Client: The target is a trehalase-like N-terminal domain-containing protein from Bacteroidales: MDNLDYGVVGNCKTAALISKEGSIDWLCFPVFDSPSVFSKLLDNDKGGSFSFIVSDGYRITQNYFKETNILGTRFASDEGVFEVLDFMPRYKTREDEYYIPSEIYRYVRLIEGKPRFRINYTPVMCII

The starting minibinder is: QSKNFQLFISKDGKSALLKIPNLGYISANYDIRLSDEEEEVEEEEMDEESKKAVESVLKLVNQ

This is the structural model for those sequences.
Amino acid sequence: MDNLDYGVVGNCKTAALISKEGSIDWLCFPVFDSPSVFSKLLDNDKGGSFSFIVSDGYRITQNYFKETNILGTRFASDEGVFEVLDFMPRYKTREDEYYIPSEIYRYVRLIEGKPRFRINYTPVMCII
Amino acid sequence: QSKNFQLFISKDGKSALLKIPNLGYISANYDIRLSDEEEEVEEEEMDEESKKAVESVLKLVNQ
Repeated sequence: MDNLDYGVVGNCKTAALISKEGSIDWLCFPVFDSPSVFSKLLDNDKGGSFSFIVSDGYRITQNYFKETNILGTRFASDEGVFEVLDFMPRYKTREDEYYIPSEIYRYVRLIEGKPRFRINYTPVMCII
Repeated sequence: QSKNFQLFISKDGKSALLKIPNLGYISANYDIRLSDEEEEVEEEEMDEESKKAVESVLKLVNQ
């Protein structure tokens, strides 16, 4: 029984698959037909990921913000609470026009207390 | 050329932005603590497009 319960953050050009723990475990960048940069989803040992590492005392929940494509991952513990907002930005170029680059933002915000975490950026090692 | 992701930490220490405009091949780790006790941190400012993107998202999520 496989549980592939991954959040998706993307646009028409590419998408990131984000685990329930807020780890990007799959991404082809800058577009879908590019080589993967993170592929832990398929190769747990060498695939690479972009993750937030927290101590065992953190409880993690994840939801999309209502009526948006913004994925929120909340990390809560006795020492504090922070939240990661994952999205791909849009830049307004004109009144009704947007530029949608292949960029991924991970915005971390303090909710309360003094939370701690490690940002781990481990891309696929075979990229040349 | 290879580059890591970009990390910006707000001056008030209450937020951070991890931006992937160009992906690098070098692994990196950063230990972060956020605090409501303001500690002025000198960081490179985000460009205006990044600031606008974050502000736009914050308006949506804070409704």

Where do they meet?

Consultant: Binder strand 2 pairs with the target's backbone from I104 to L110, and strand 3 pairs with the stretch from F117 to Y121. The binder's helix lies across target I70, F87, Y91, Y105 and Y107. All structures and binding effects here are computed rather than measured, so they may be mistaken.

Client: What does D31M do?

Consultant: Binder D31, in strand 3, forms a salt bridge with target R118. Predicted affinity falls, so the starting design stays. Methionine still touches R118 but cannot pair with its charge, and binder N29 loses its hydrogen bond to target N120. Both losses probably contribute.

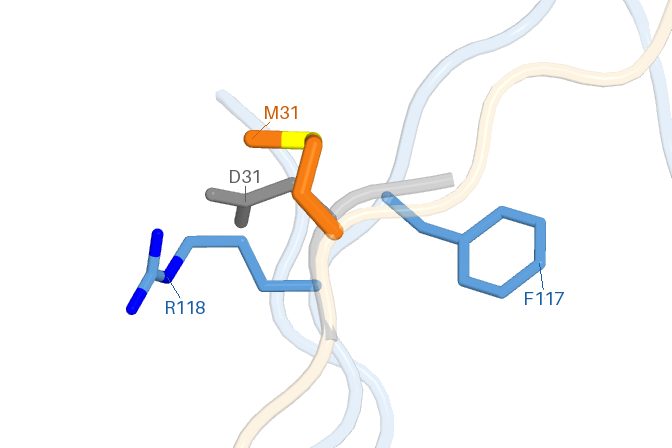
D31M near target F117 and R118, with the old side chain gray, the new one orange and target residues blue. Throughout, dashed lines are the polar contacts of just the one model drawn; a bond that most other predictions lack is treated as absent in the text.

Client: And A16P?

Consultant: Binder A16, in strand 2, shares a backbone hydrogen bond with target V108. Predicted affinity falls sharply, and the variant cannot be placed reliably. Proline lacks an amide hydrogen and restricts the backbone, so it likely disrupts strand pairing.

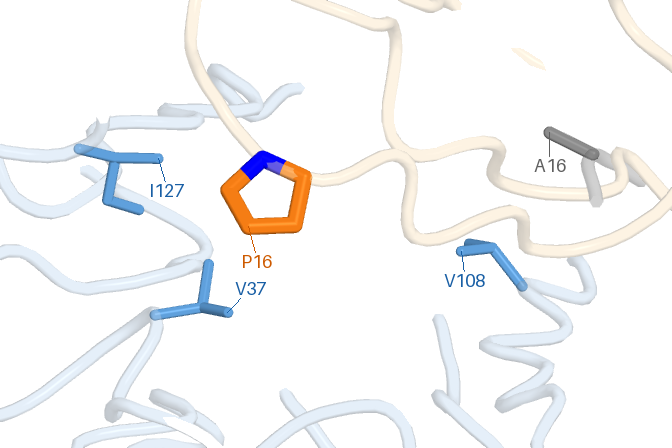
A16P laid onto the earlier design's pose, with target V37, V108 and I127.

Client: What about V54W, in the helix?

Consultant: Binder V54 rests against target Y105 and Y107. With tryptophan, predicted affinity falls. No dependable binding arrangement emerges, though the large ring may simply crowd a space that fits valine.

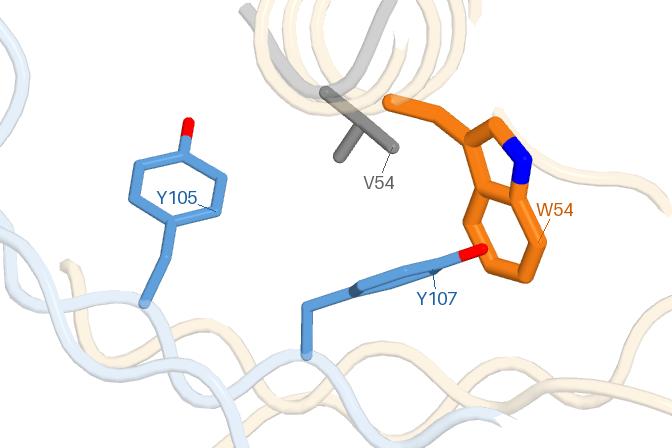
V54W beside target Y105 and Y107.

Client: How does G24D fare?

Consultant: Binder G24, in a loop, hydrogen-bonds through its backbone to target Y121. Predicted affinity rises, making this the best design so far. The aspartate has no lasting target contact itself, but binder I20 now reaches target F38 and Y121, and binder Y25 reaches target V124. The benefit may come indirectly, from a reshaped loop.

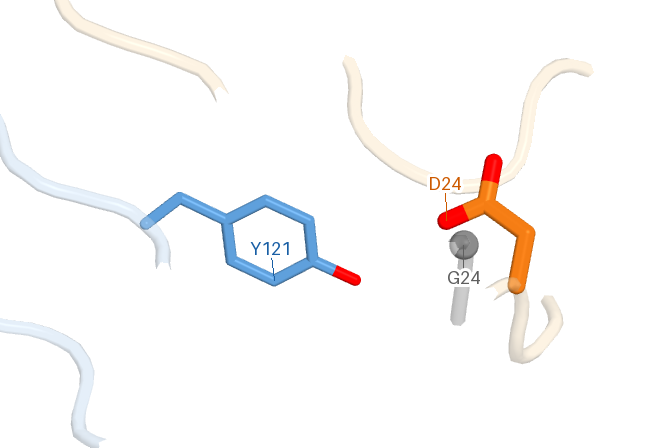
G24D beside target Y121.

Client: With G24D kept, what about A16F/L17F/V57A?

Consultant: Binder A16 pairs with target V108, binder L17 touches target Y105 and Y107, and helix residue V57 meets target I70 and F87. Predicted affinity falls for this variant. Binder F16 adds contact with target V108, F117 and I119, and binder F17 keeps both tyrosines. However, binder A57 loses I70, and binder I20 loses target F38 and Y121. These losses may outweigh the gains, but no single change can be blamed.

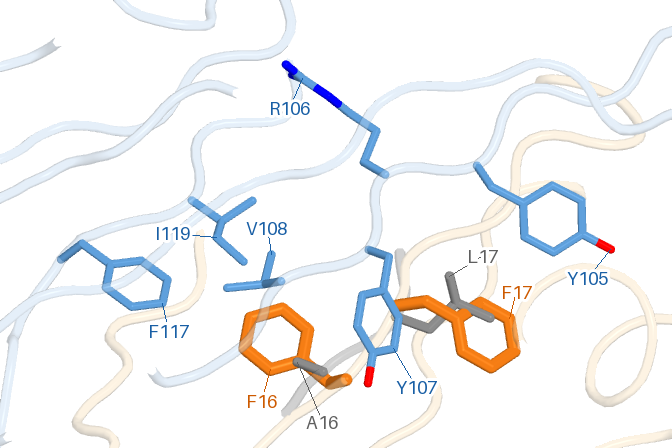
A16F and L17F among target Y105, Y107, V108, F117 and I119.

Client: And F5L/Y25D/A28L?

Consultant: Binder F5, in strand 1, touches target F50 and Y121. Binder Y25, in the loop, lies against target V37, P123, V124 and M125, while A28 in strand 3 pairs with target Y121. Together the changes make predicted affinity fall. Both leucines keep their predecessors' partners, whereas the aspartate only grazes P123 and M125. Losing the ring from that nonpolar patch is a plausible cause, although it is not isolated.

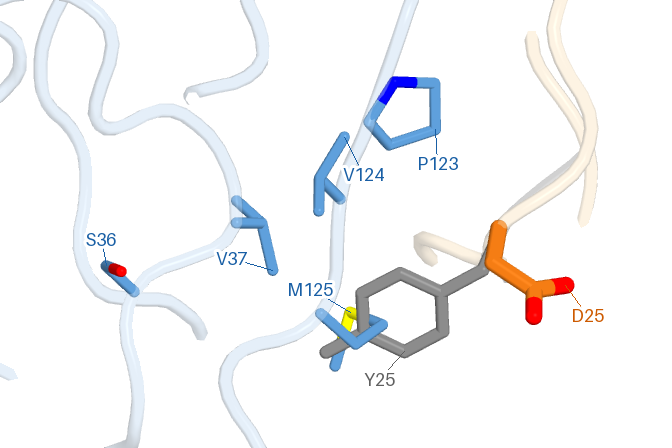
Y25D near target V37, P123, V124 and M125.

Client: What happens with P21K?

Consultant: Binder P21, just past strand 2, only brushes target F29 and E103. Here predicted affinity rises, and P21K joins G24D in the best design so far. Lysine lies against E103 and forms a salt bridge, which likely explains the gain.

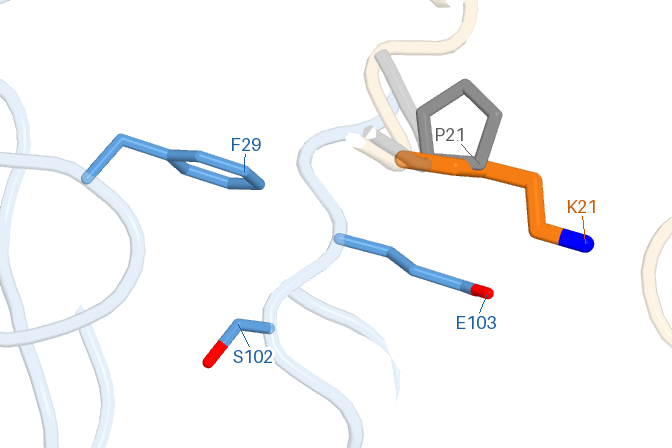
P21K near target F29, S102 and E103.

Client: And its neighbor, with I20R?

Consultant: Binder I20 sits among target F29, F38, F50 and Y121, its backbone bonded to target I104. There is a large fall in predicted affinity. Arginine loses that bond and merely skims target F29, S102 and E103. The aromatic pocket probably cannot compensate for burying a charge.

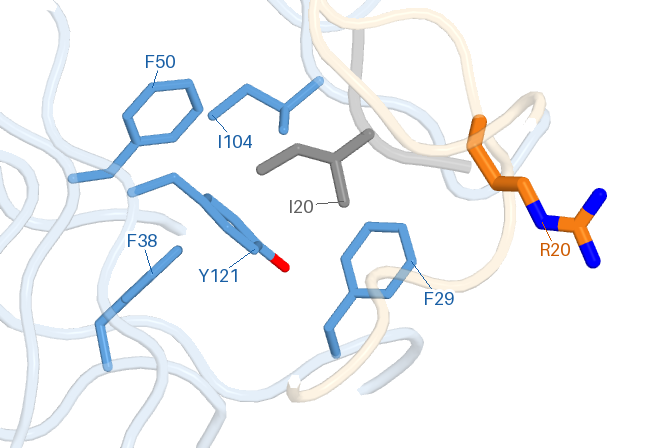
I20R with target F29, F38, F50, I104 and Y121.

Client: What about I20L?

Consultant: Starting from the same isoleucine in the same pocket, predicted affinity is essentially unchanged, so I20 stays. Leucine keeps the backbone bond and touches target F29, I104 and Y121, though no longer F38 or F50. A similarly sized hydrophobic side chain seems to serve equally well.

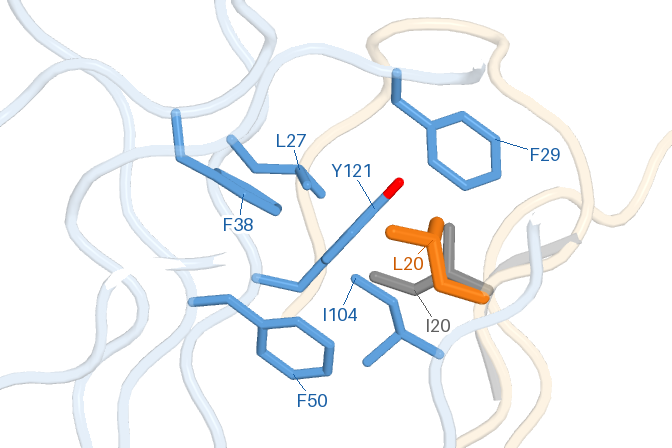
I20L with target F29, F38, F50, I104 and Y121.

Client: And the combination I20L/A28R/A53V?

Consultant: Binder I20 occupies that pocket, binder A28 pairs with and touches target Y121, and helix residue A53 meets target Y91 and Y105. Predicted affinity rises, and all three changes enter the best design so far. Binder L20 and R28 keep their backbone bonds and touch Y121, while binder V53 additionally reaches target F87 and P89. Binder D24 also gains a backbone hydrogen bond to Y121. Fuller packing under the helix is a plausible reason. I20L alone is neutral, but the contributions here cannot be separated.

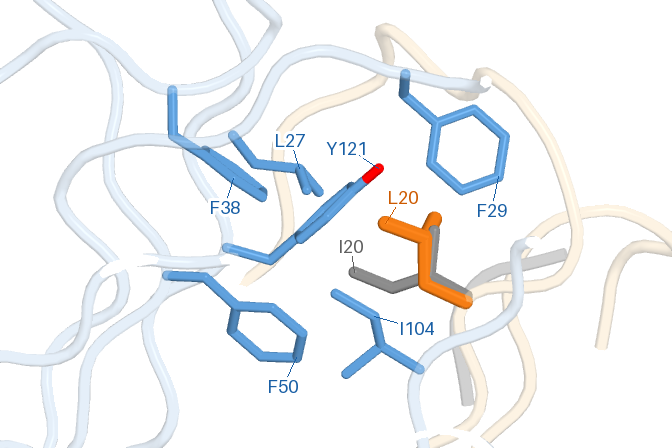
I20L in the combined variant, with target F29, F38, F50, I104 and Y121.

Client: From there, what does N22G do?

Consultant: Binder N22, in the loop, has only glancing contact with target F29. Predicted affinity holds level, and the change is not kept. Glycine grazes F29 too, suggesting that the asparagine side chain adds little.

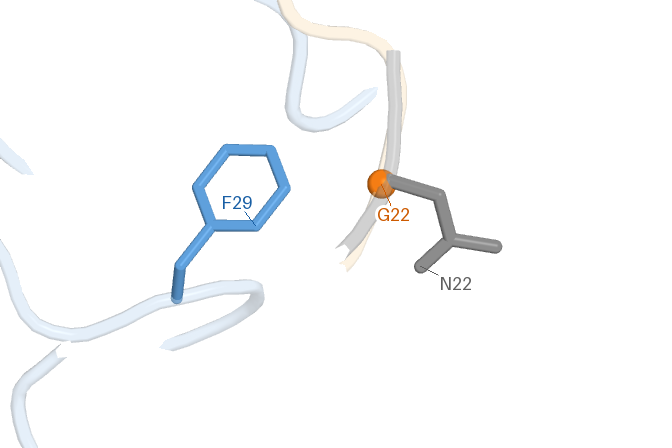
N22G beside target F29.

Client: How about N22G/R28H/N29T?

Consultant: Besides binder N22 near target F29, this involves binder R28, paired with target Y121, and binder N29, hydrogen-bonded to target N120. Predicted affinity hardly moves, so none is adopted. Histidine keeps the backbone pairing, and threonine keeps a bond to N120 while touching target R118. Preserving those bonds may be enough.

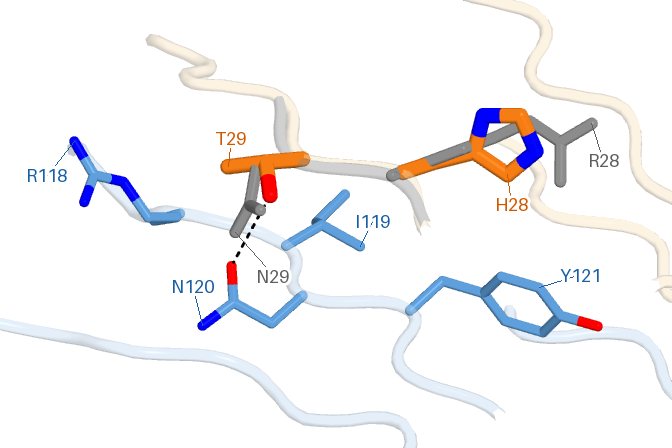
N29T and R28H along target R118, I119, N120 and Y121.

Client: And S15T?

Consultant: Binder S15, in strand 2, touches and hydrogen-bonds to target Y107. The variant has about the same predicted affinity, and serine stays. Threonine contacts target Y107 and R109 but loses the hydrogen bond, and binder N62 loses its bond to R109. Added packing may offset the lost polar contacts.

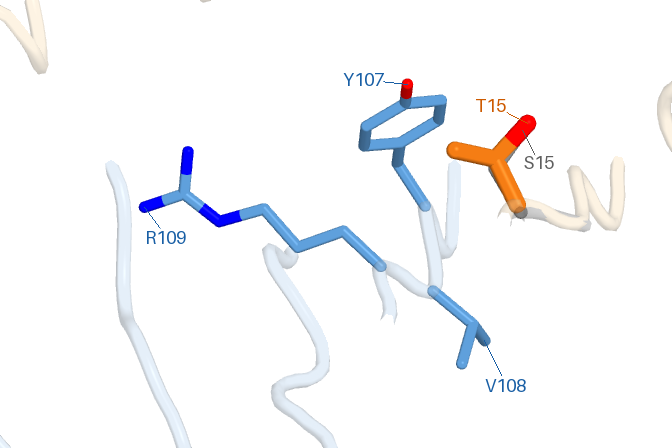
S15T near target Y107, V108 and R109.

Client: What comes of L20G/E37S/N62Q?

Consultant: Binder L20 touches target Y121, binder E37 in a loop forms a salt bridge with target K114, and helix residue N62 hydrogen-bonds to target R109. Predicted affinity falls. Glycine retains only the backbone bond to target I104, and neither serine nor glutamine holds a steady contact. The emptied pocket and the lost polar links could each contribute.

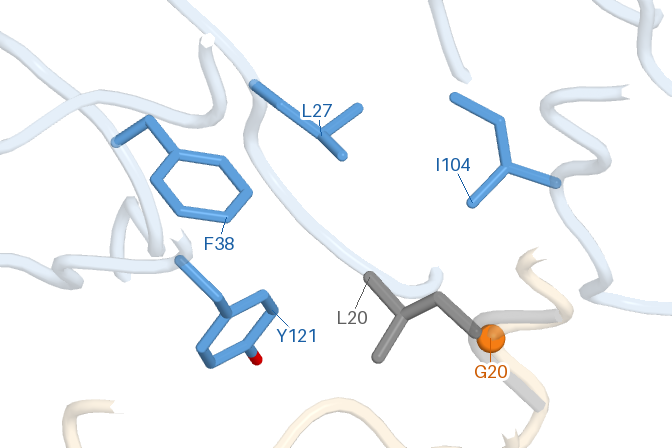
L20G with target L27, F38, I104 and Y121.

Client: What about A16L?

Consultant: Binder A16 still offers just its backbone bond to target V108. Leucine leaves predicted affinity about where it is and is not kept. It preserves the bond and adds contact with target V108 and I119. The contacts do not explain why this brings no gain, but the contrast with proline suggests that backbone pairing matters most here.

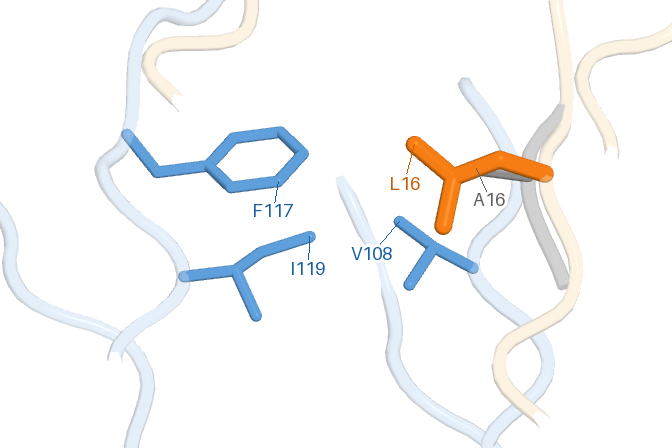
A16L near target V108, F117 and I119.

Client: And V61I?

Consultant: Binder V61, near the helix's end, lies against target F65 and I70. No real shift in predicted affinity follows, so valine stays. Isoleucine meets the same residues, and its extra carbon seems to add little. Nearby, binder L60 gains contact with target T68, while binder N62 loses its bond to target R109.

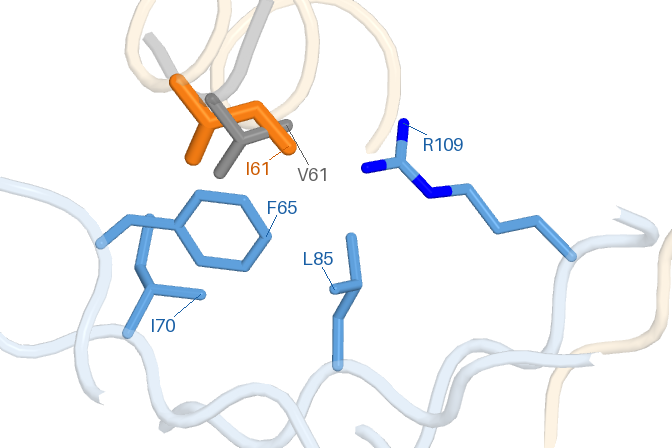
V61I with target F65, I70, L85 and R109.

Client: Which design is best overall?

Consultant: It carries I20L/P21K/G24D/A28R/A53V: QSKNFQLFISKDGKSALLKLKNLDYISRNYDIRLSDEEEEVEEEEMDEESKKVVESVLKLVNQ

Its predicted affinity is far above the starting design's, and its interface is modelled with confidence.

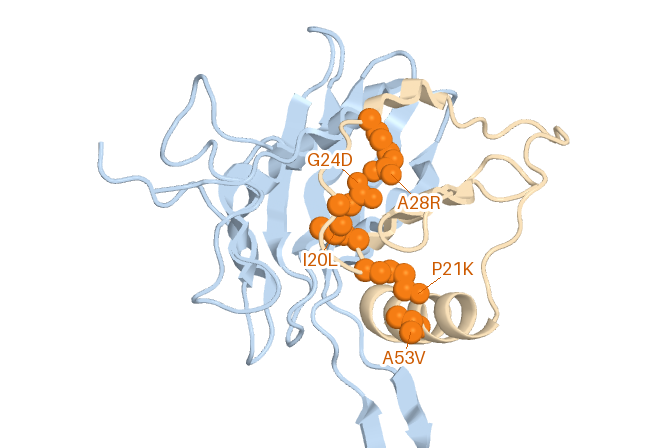
The final complex, with the target pale blue, the binder pale orange and side chains that differ from the start as orange spheres.

Client: So what does this target want from a binder?

Consultant: The predictions favor backbone pairing along both target strands: binder positions 14, 16, 18 and 20 with target L110, V108, R106 and I104, and positions 28, 30 and 32 with target Y121, I119 and F117. Position 16 accepts alanine or leucine, and position 28 keeps its pairing with varied side chains.

They also favor isoleucine or leucine at binder position 20, and compact nonpolar helix residues at 53, 54, 57 and 61, facing the surface around target I70, F87 and Y105. Binder F5, L18, I32 and L34 supply further nonpolar contact, and Y25 probably helps by covering target P123 to M125. Around this core, they prefer complementary charges, with binder K21 near target E103 and binder D31 near target R118, plus aspartate at 24, perhaps for loop shape.

They argue against proline at 16, arginine at 20, tryptophan at 54 and methionine at 31. Less certainly, since other changes accompany them, they also disfavor glycine at 20 and aspartate at 25. Extra contact alone does not ensure that predicted affinity rises.